# Fitting a helical minibinder to a MarR family regulator

The starting design was a 79-residue minibinder that rested its first and third helices against a MarR family winged helix-turn-helix transcriptional regulator from Brevibacterium. All structures and binding effects described here came from computation rather than experiment.

Target sequence: MGEQHTTAGSSGQPDSSPAPSLGMLAFLAYRQMEMRSMDAVGAAGHTITLSQARLFERVSPEGSRLTELADAAQLTKQSAAYLVDELITAGYLERSRDPKDGRAKLISITDRGFEVIAIARQAEAEVEGEWRIHLGDESFDMLQRLLVELREVTDPFR

Starting binder sequence: MSRRLERLLRELKREFLEFLDEAFSGRSPPDLRRFRRIAKAYRRLIRILKRNPEYKDWTYEMRIEERVMEVLLKKLERR

Predicted structure:
């Protein structure tokens, strides 16, 4: 490990350093957000599995057709339908007629579903506040700006 | 995006986060009159911006936030 001090060694991949890889660092950061959100939702009396939550996050505020939702969640239509049915039974989603095409069905978020979203968004805001205290405002704002820039290549489903 | 519009959108997002904090903290009664005005501003701005693809990501997020505010305001008004 003495070569870590040579300038020639600095041209290597950053993820080979003593620190975890950038991918692992991003996962750990996201995982804290996800765990805090799920904990807050559970503490408020909602029972939602991680698979259900990940599908639920893909439902459009205008409603989604099942095939669109399956694609956004990267699930088969059958797997998405199963999770949708569970979320409907629990009262977080509902089926309605597409106002643009009365023969098509939309999967829409209920008022109870938006209450869960509110709880999750508050938990995320709390974590962001903790990160801002830890990193300082300037560093936190830079982190966010860089993630927005990366979104051009990381978010194929925008 | 113009600098004035971007500043307005950032201010509305800050107000939304303040609303969530007030709604969930329990430390003081939330300012429902203020937050009704914020929700109304969201609805107006969403309508103006939704037909412009340049603002598609902003209006998507704003629709979620507006619906959250609508639901929470209904609950808080019933207290």
């Amino acid at each position: 490990m003495g070569e870590q001090h040579t300038t020639a060694g600095s041209s290597g991949q950053p993820d080979s350093s003593p620190a975890p890889s950038l991918g692992m660092l991003a996962f750990l950061a996201y995982r804290q957000m996800e765990m805090r959100s799920m904990d807050a939702v559970g503490a408020a009396g909602h029972t939602i599995t991680l698979s259900q939550a990940r599908l639920f996050e893909r439902v459009s505020p205008e409603g989604s057709r099942l095939t669109e939702l399956a694609d956004a969640a990267q699930l088969t239509k059958q797997s998405a339908a199963y999770l949708v049915d569970e979320l409907i039974t629990a009262g977080y989603l509902e089926r309605s007629r597409d106002p643009k095409d009365g023969r098509a069905k939309l999967i829409s978020i209920t008022d109870r579903g938006f209450e869960v979203i509110a709880i999750a968004r508050q938990a995320e805001a709390e974590v962001e506040g903790e990160w801002r205290i830890h990193l300082g405002d300037e560093s936190f704002d830079m982190l966010q700006r860089l993630l927005v820039e990366l979104r051009e290549v990381t978010d194929p489903f925008r | 995006m113009s600098r004035r519009l971007e500043r307005l959108l950032r201010e509305l997002k800050r107000e939304f986060l303040e609303f969530l904090d007030e709604a969930f903290s329990g430390r003081s009664p939330p300012d429902l009159r203020r937050f009704r005005r914020i929700a109304k501003a969201y609805r107006r701005l969403i309508r103006i911006l939704k037909r412009n693809p340049e603002y598609k990501d902003w209006t998507y997020e704003m629709r979620i936030e507006e619906r959250v505010m609508e639901v929470l305001l209904k609950k808080l008004e019933r207290r």

Binder Leu20 and Phe24 in helix 1, with Val68, Val71 and Leu72 in helix 3, covered the target's helical stretch from Asp111 to Gln122. Binder Tyr60, Arg63 and Ile64 met the target loop around Pro61, and salt bridges bordered both patches.

Each variant was made from the template, meaning the best design so far. Residues belong to the binder unless assigned to the target.

## The target helix and its neighbouring loop

The variant p.Leu20Trp/p.Asp21Phe/p.Val71Ala was predicted to bind far more weakly, and could not be placed reliably. Leu20 had rested against target Arg121 and Gln122, and Val71 against target Asp111, Phe114 and Glu115. Aromatic bulk may have crowded one site while alanine underfilled the other.

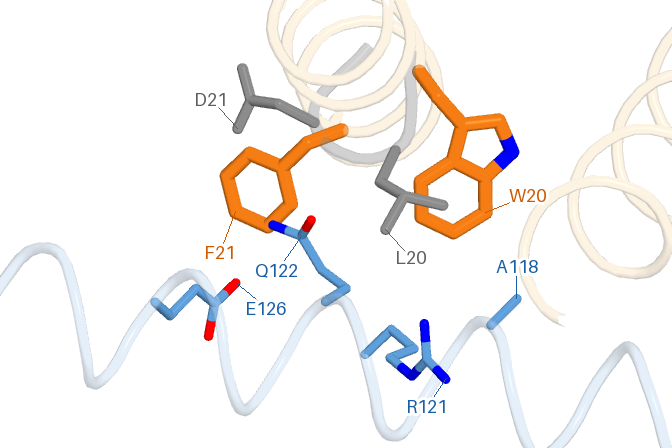
Changes p.Leu20Trp/p.Asp21Phe overlaid on the template's pose, with old side chains gray, new ones orange, and target Ala118, Arg121 and Gln122 blue. The close-ups each come from a single predicted structure, whose polar contacts are dashed; only those that persist from model to model count as bonds in the text.

For p.Arg63Lys/p.Glu65Tyr/p.Arg67Ile, the prediction was much weaker binding, with no dependable docking position. Arg63 had paired with target Glu62, Glu65 with target Arg121, and Arg67 had lain against target Phe114. Disturbing these charged residues together may have been too much.

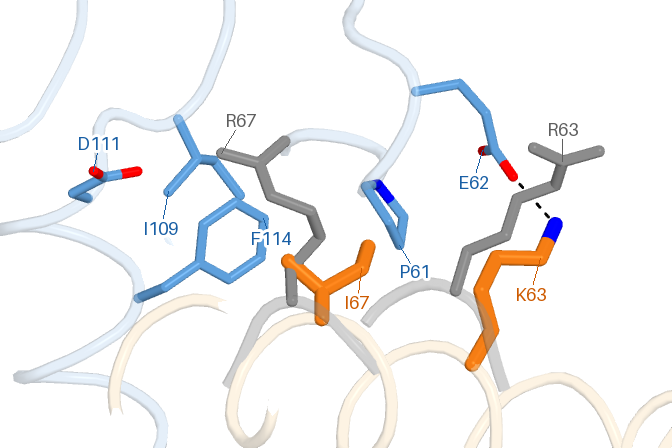
Changes p.Arg63Lys/p.Arg67Ile beside target Pro61, Glu62 and Phe114.

The pair p.Ile64Met/p.Arg67Tyr was predicted to be harmful. Met64 reached beyond target Pro61 to target Ile109, Phe114 and Ile117, and Tyr67 added loop contacts, while Lys75 lost its packing against target Glu115. The broader contacts did not explain the decline.

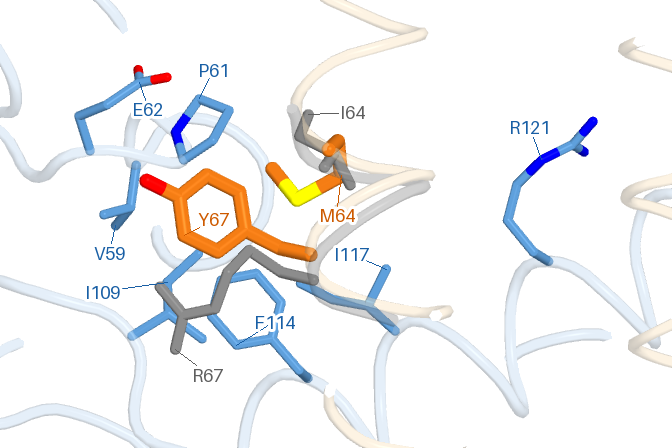
Changes p.Ile64Met/p.Arg67Tyr among target Pro61, Ile109, Phe114 and Ile117.

With p.Asp21Leu/p.Arg67Tyr, predicted binding was far weaker and the binder's placement uncertain. Asp21 had only grazed target Gln122, so leucine perhaps found little to bury, while tyrosine replaced a flexible, charged chain beside target Phe114.

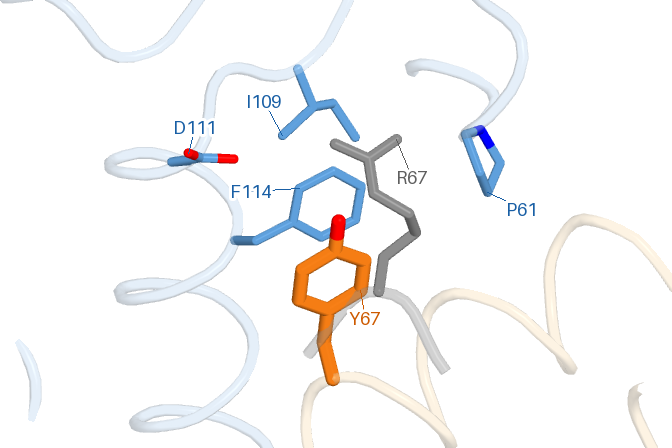
Change p.Arg67Tyr near target Asp111 and Phe114.

The combination p.Phe24Gln/p.Tyr60Arg/p.Arg67Gln was predicted to be harmless, but was not retained. Where aromatic rings had packed, Gln24 hydrogen-bonded to the backbone of target Ala118 and Ile119, and Arg60 to that of target Val59, possibly compensating. Gln67 still touched target Phe114.

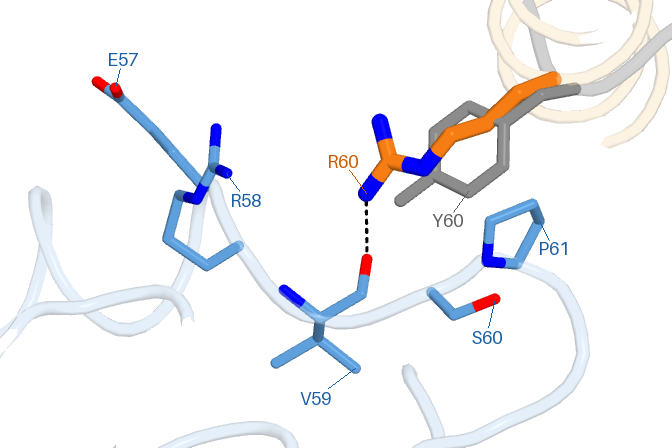
Change p.Tyr60Arg beside target Val59, Ser60 and Pro61.

The variant p.Arg43Lys/p.Arg63Gln was predicted to bind more tightly and became the template. Gln63 replaced the salt bridge to target Glu62 with a hydrogen bond, and Lys50 in helix 2 took up the charge pairing. That arrangement may have suited the loop, although Glu65 lost its bridge to target Arg121. Position 43 made no lasting contact before or after, but its contribution was not separated.

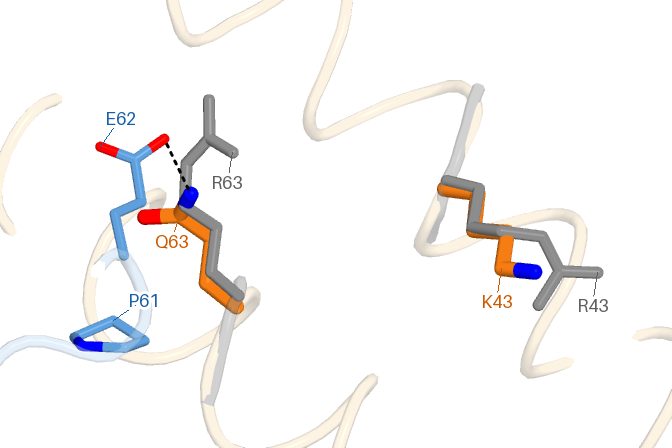
Changes p.Arg43Lys/p.Arg63Gln with target Pro61 and Glu62.

## Along the face of the target helix

The changes p.Leu20Tyr/p.Phe24Ile/p.Lys74His were predicted to be very harmful. Tyr20 hydrogen-bonded to the backbone of target Ala118 and Ile119, residues that Phe24 had covered, and perhaps displaced Ile24, which made no stable contact. His74 lost lysine's salt bridge to target Asp111.

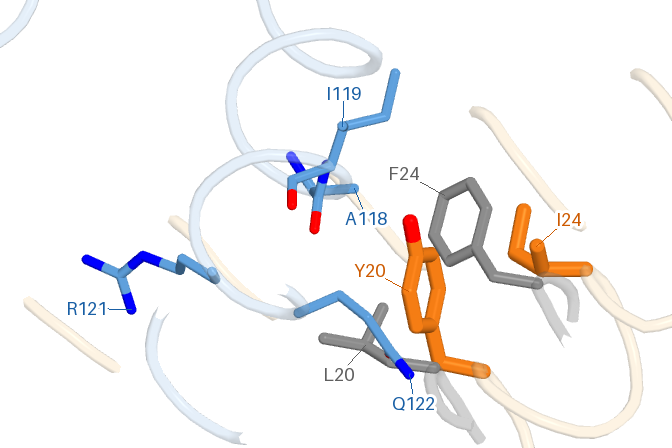
Changes p.Leu20Tyr/p.Phe24Ile near target Ala118, Ile119 and Gln122.

Introducing p.Asp21Pro/p.Ile64Met/p.Leu72Asp greatly weakened predicted binding and left no trustworthy complex. Proline could have distorted helix 1, and aspartate put a charge where Leu72 had met the nonpolar target Ala118.

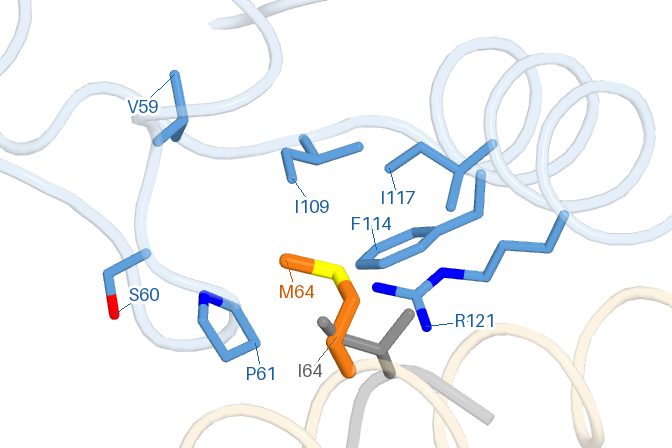
Change p.Ile64Met near target Pro61, Phe114 and Ile117.

The variant p.Val71Thr/p.Lys75Asp was predicted to bind more weakly. The more polar Thr71 kept only target Phe114 among valine's partners. Asp75 turned a salt bridge with target Glu115 into a meeting of negative charges, which probably repelled each other.

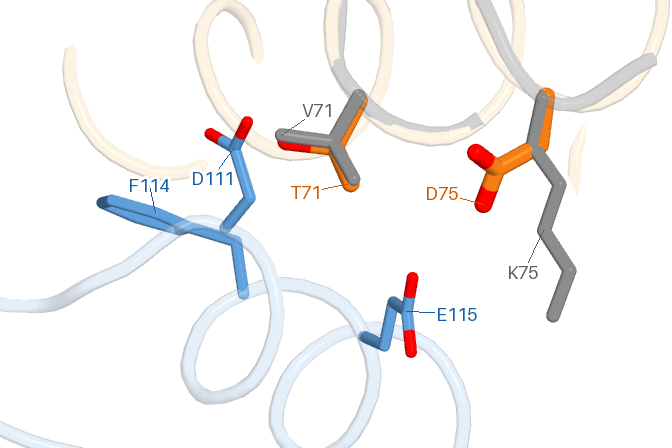
Changes p.Val71Thr/p.Lys75Asp with target Asp111, Phe114 and Glu115.

After p.Glu65Tyr/p.Leu72Met, predicted binding was essentially unchanged, and the template stayed. Tyr65, like the glutamate, merely brushed target Arg121, while Met72 preserved the nonpolar contact with target Ala118.

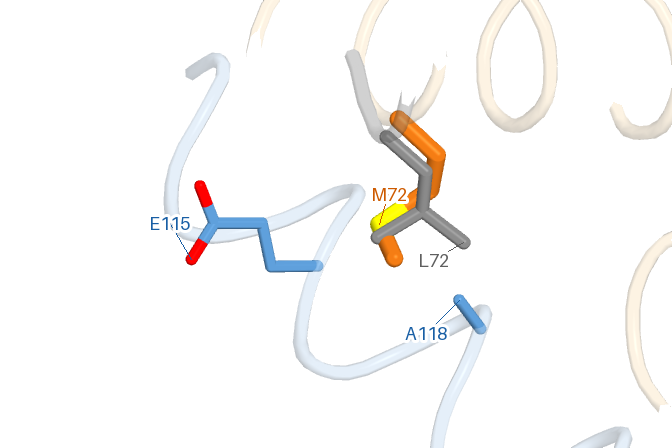
Change p.Leu72Met beside target Glu115 and Ala118.

The pair p.Asp21Phe/p.Glu65Val was predicted to be harmful. Position 21 still only skimmed target Gln122, and position 65 lost a faint contact with target Arg121. These small differences offered no clear explanation.

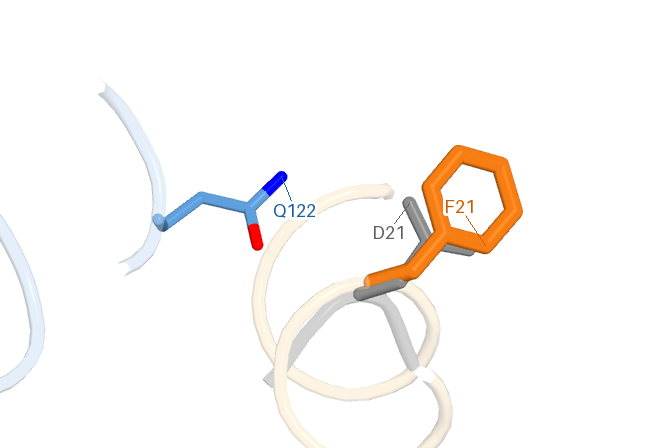
Change p.Asp21Phe beside target Gln122.

Together, p.Phe24Leu/p.Glu61Arg/p.Ile64Val were predicted to be harmless, though they were not carried forward. Leu24 kept phenylalanine's partners, and Val64 touched target Ile117 as well as target Pro61. New packing may have offset the loss of Glu61's salt bridge to target Arg121.

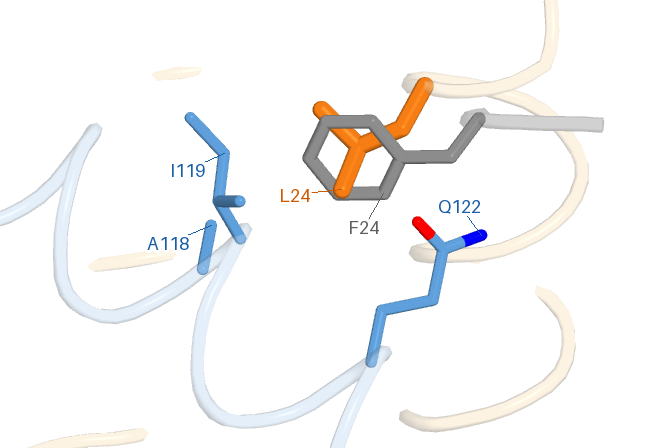
Change p.Phe24Leu with target Ala118, Ile119 and Gln122.

## The loop and the middle of the interface

With p.Lys50Asn/p.Tyr60Phe/p.Lys75Gln, the design was predicted to bind more weakly. Phe60 remained against the loop, but target Glu62 lost both the Lys50 salt bridge and the Gln63 hydrogen bond. Gln75 hydrogen-bonded to target Glu115 in place of a salt bridge. Removing the lysines plausibly outweighed Glu65's restored pairing with target Arg121.

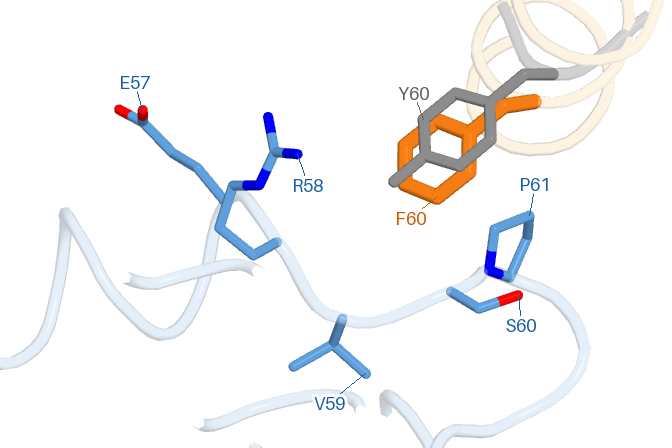
Change p.Tyr60Phe beside target Val59, Ser60 and Pro61.

The pair p.Arg67Ala/p.Val68Gly was predicted to be severely harmful, yielding no reliable binding geometry. It stripped away side chains that had covered target Phe114, Ile117 and Ala118, and glycine may also have loosened helix 3.

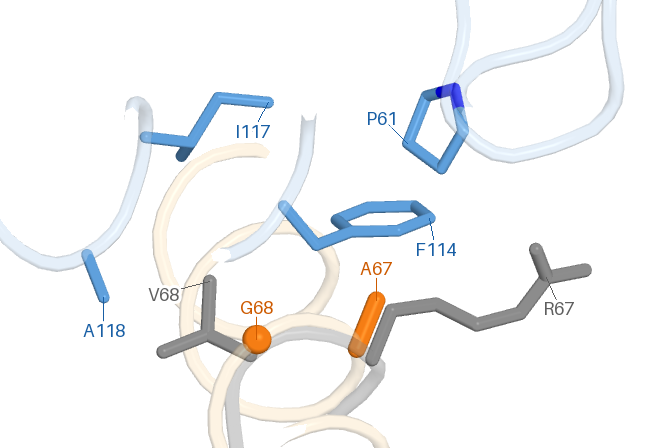
Changes p.Arg67Ala/p.Val68Gly near target Phe114, Ile117 and Ala118.

For p.Ile64Leu/p.Val71Phe/p.Leu72Ile, predicted binding was much weaker, and the binder's position was unresolved. All the replacements were hydrophobic, suggesting a problem of shape. Phenylalanine, for example, may not have fitted where Val71 had met target Phe114.

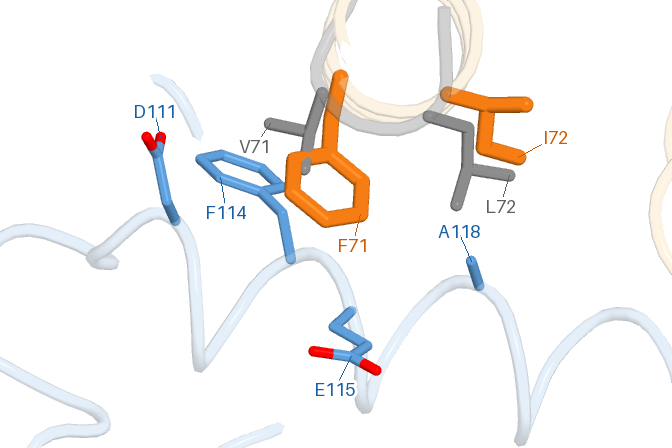
Changes p.Val71Phe/p.Leu72Ile near target Phe114, Glu115 and Ala118.

## Helix 1 and the interface rim

The variant p.Asp21Ser/p.Phe24Val/p.Trp58Glu was predicted to bind more tightly and became the template. Val24 retained the contacts with target Ala118, Ile119 and Gln122, while Ser21's backbone gained a hydrogen bond to target Gln122. Smaller side chains may have allowed closer seating, since Leu20 now reached target Ala118 and Tyr60 hydrogen-bonded to the backbone of target Val59. Position 58 remained without lasting contact, and no single change could be credited.

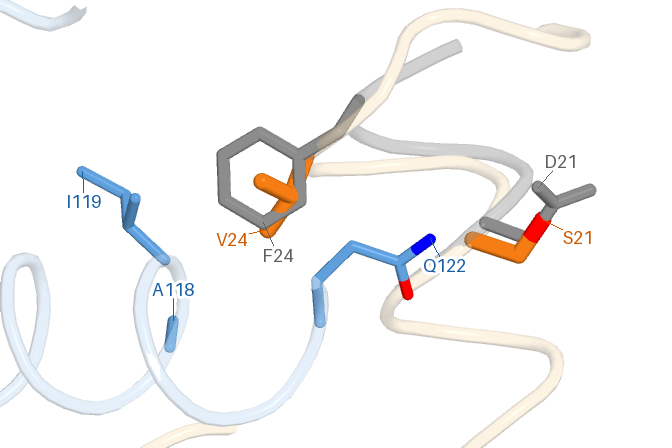
Changes p.Asp21Ser/p.Phe24Val with target Ala118, Ile119 and Gln122.

The combination p.Leu20Met/p.Glu61Phe/p.Glu65Lys was predicted to be very harmful, with no convincing placement. All these positions had faced target Arg121. Removing its salt-bridge partner, Glu61, while adding a nearby positive charge and altering Leu20's packing may have made that patch unfavorable.

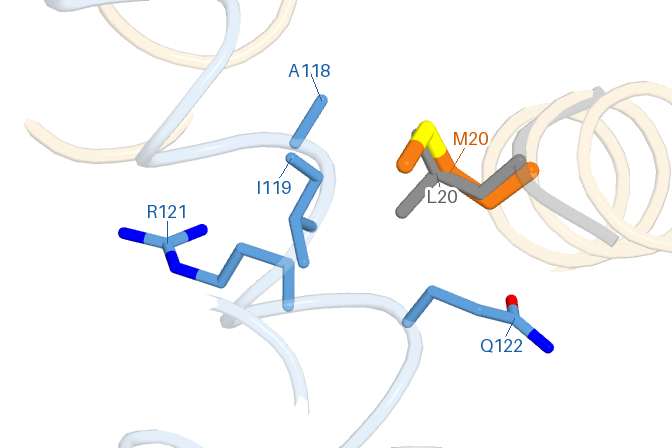
Change p.Leu20Met overlaid on the template's pose, near target Ala118, Arg121 and Gln122.

Making p.Leu17Ile/p.Lys56Ile/p.Arg67Lys weakened predicted binding. Ile17 and Ile56 firmed up marginal contacts with target Ala125 and Arg158, respectively. However, Lys67 lacked the salt bridge Arg67 made to target Asp111 in this template, and Tyr60 lost its hydrogen bond to the loop. Those losses may have mattered more.

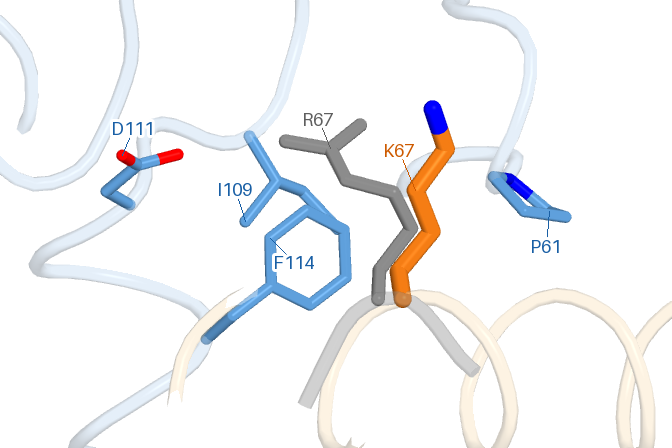
Change p.Arg67Lys beside target Asp111 and Phe114.

## The whole interface

The best design carried p.Asp21Ser/p.Phe24Val/p.Arg43Lys/p.Trp58Glu/p.Arg63Gln and was predicted to bind more tightly than the start, with a confidently modelled interface.

Final binder sequence: MSRRLERLLRELKREFLEFLSEAVSGRSPPDLRRFRRIAKAYKRLIRILKRNPEYKDETYEMQIEERVMEVLLKKLERR

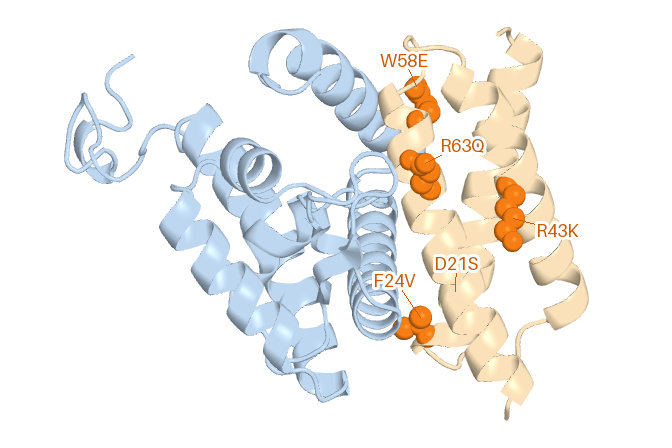
The final complex, with the target pale blue, the binder pale orange and side chains differing from the start as orange spheres.

Because changes always came in groups, preferences at single positions remained inferences. The predictions favored a core of modestly sized aliphatic side chains: Leu20, Val24, Val68, Val71 and Leu72 along the target helix, and Ile64 against target Pro61. Leucine or glutamine at 24, valine at 64 and methionine at 72 appeared tolerable.

Around that core, they favored serine at 21, hydrogen bonds from Tyr60 and Gln63 to the target loop, and positive charges facing the target's acids: Lys50 for target Glu62, Arg67 and Lys74 for target Asp111, and Lys75 for target Glu115. Asp57 and Glu61 paired with target Arg151 and Arg121, although the latter bridge seemed dispensable in one combination.

The predictions disfavored variants that replaced Leu20 or Val71, put large hydrophobic residues at 21, introduced proline or glycine into the contacting helices, or placed aspartate at 72 or 75.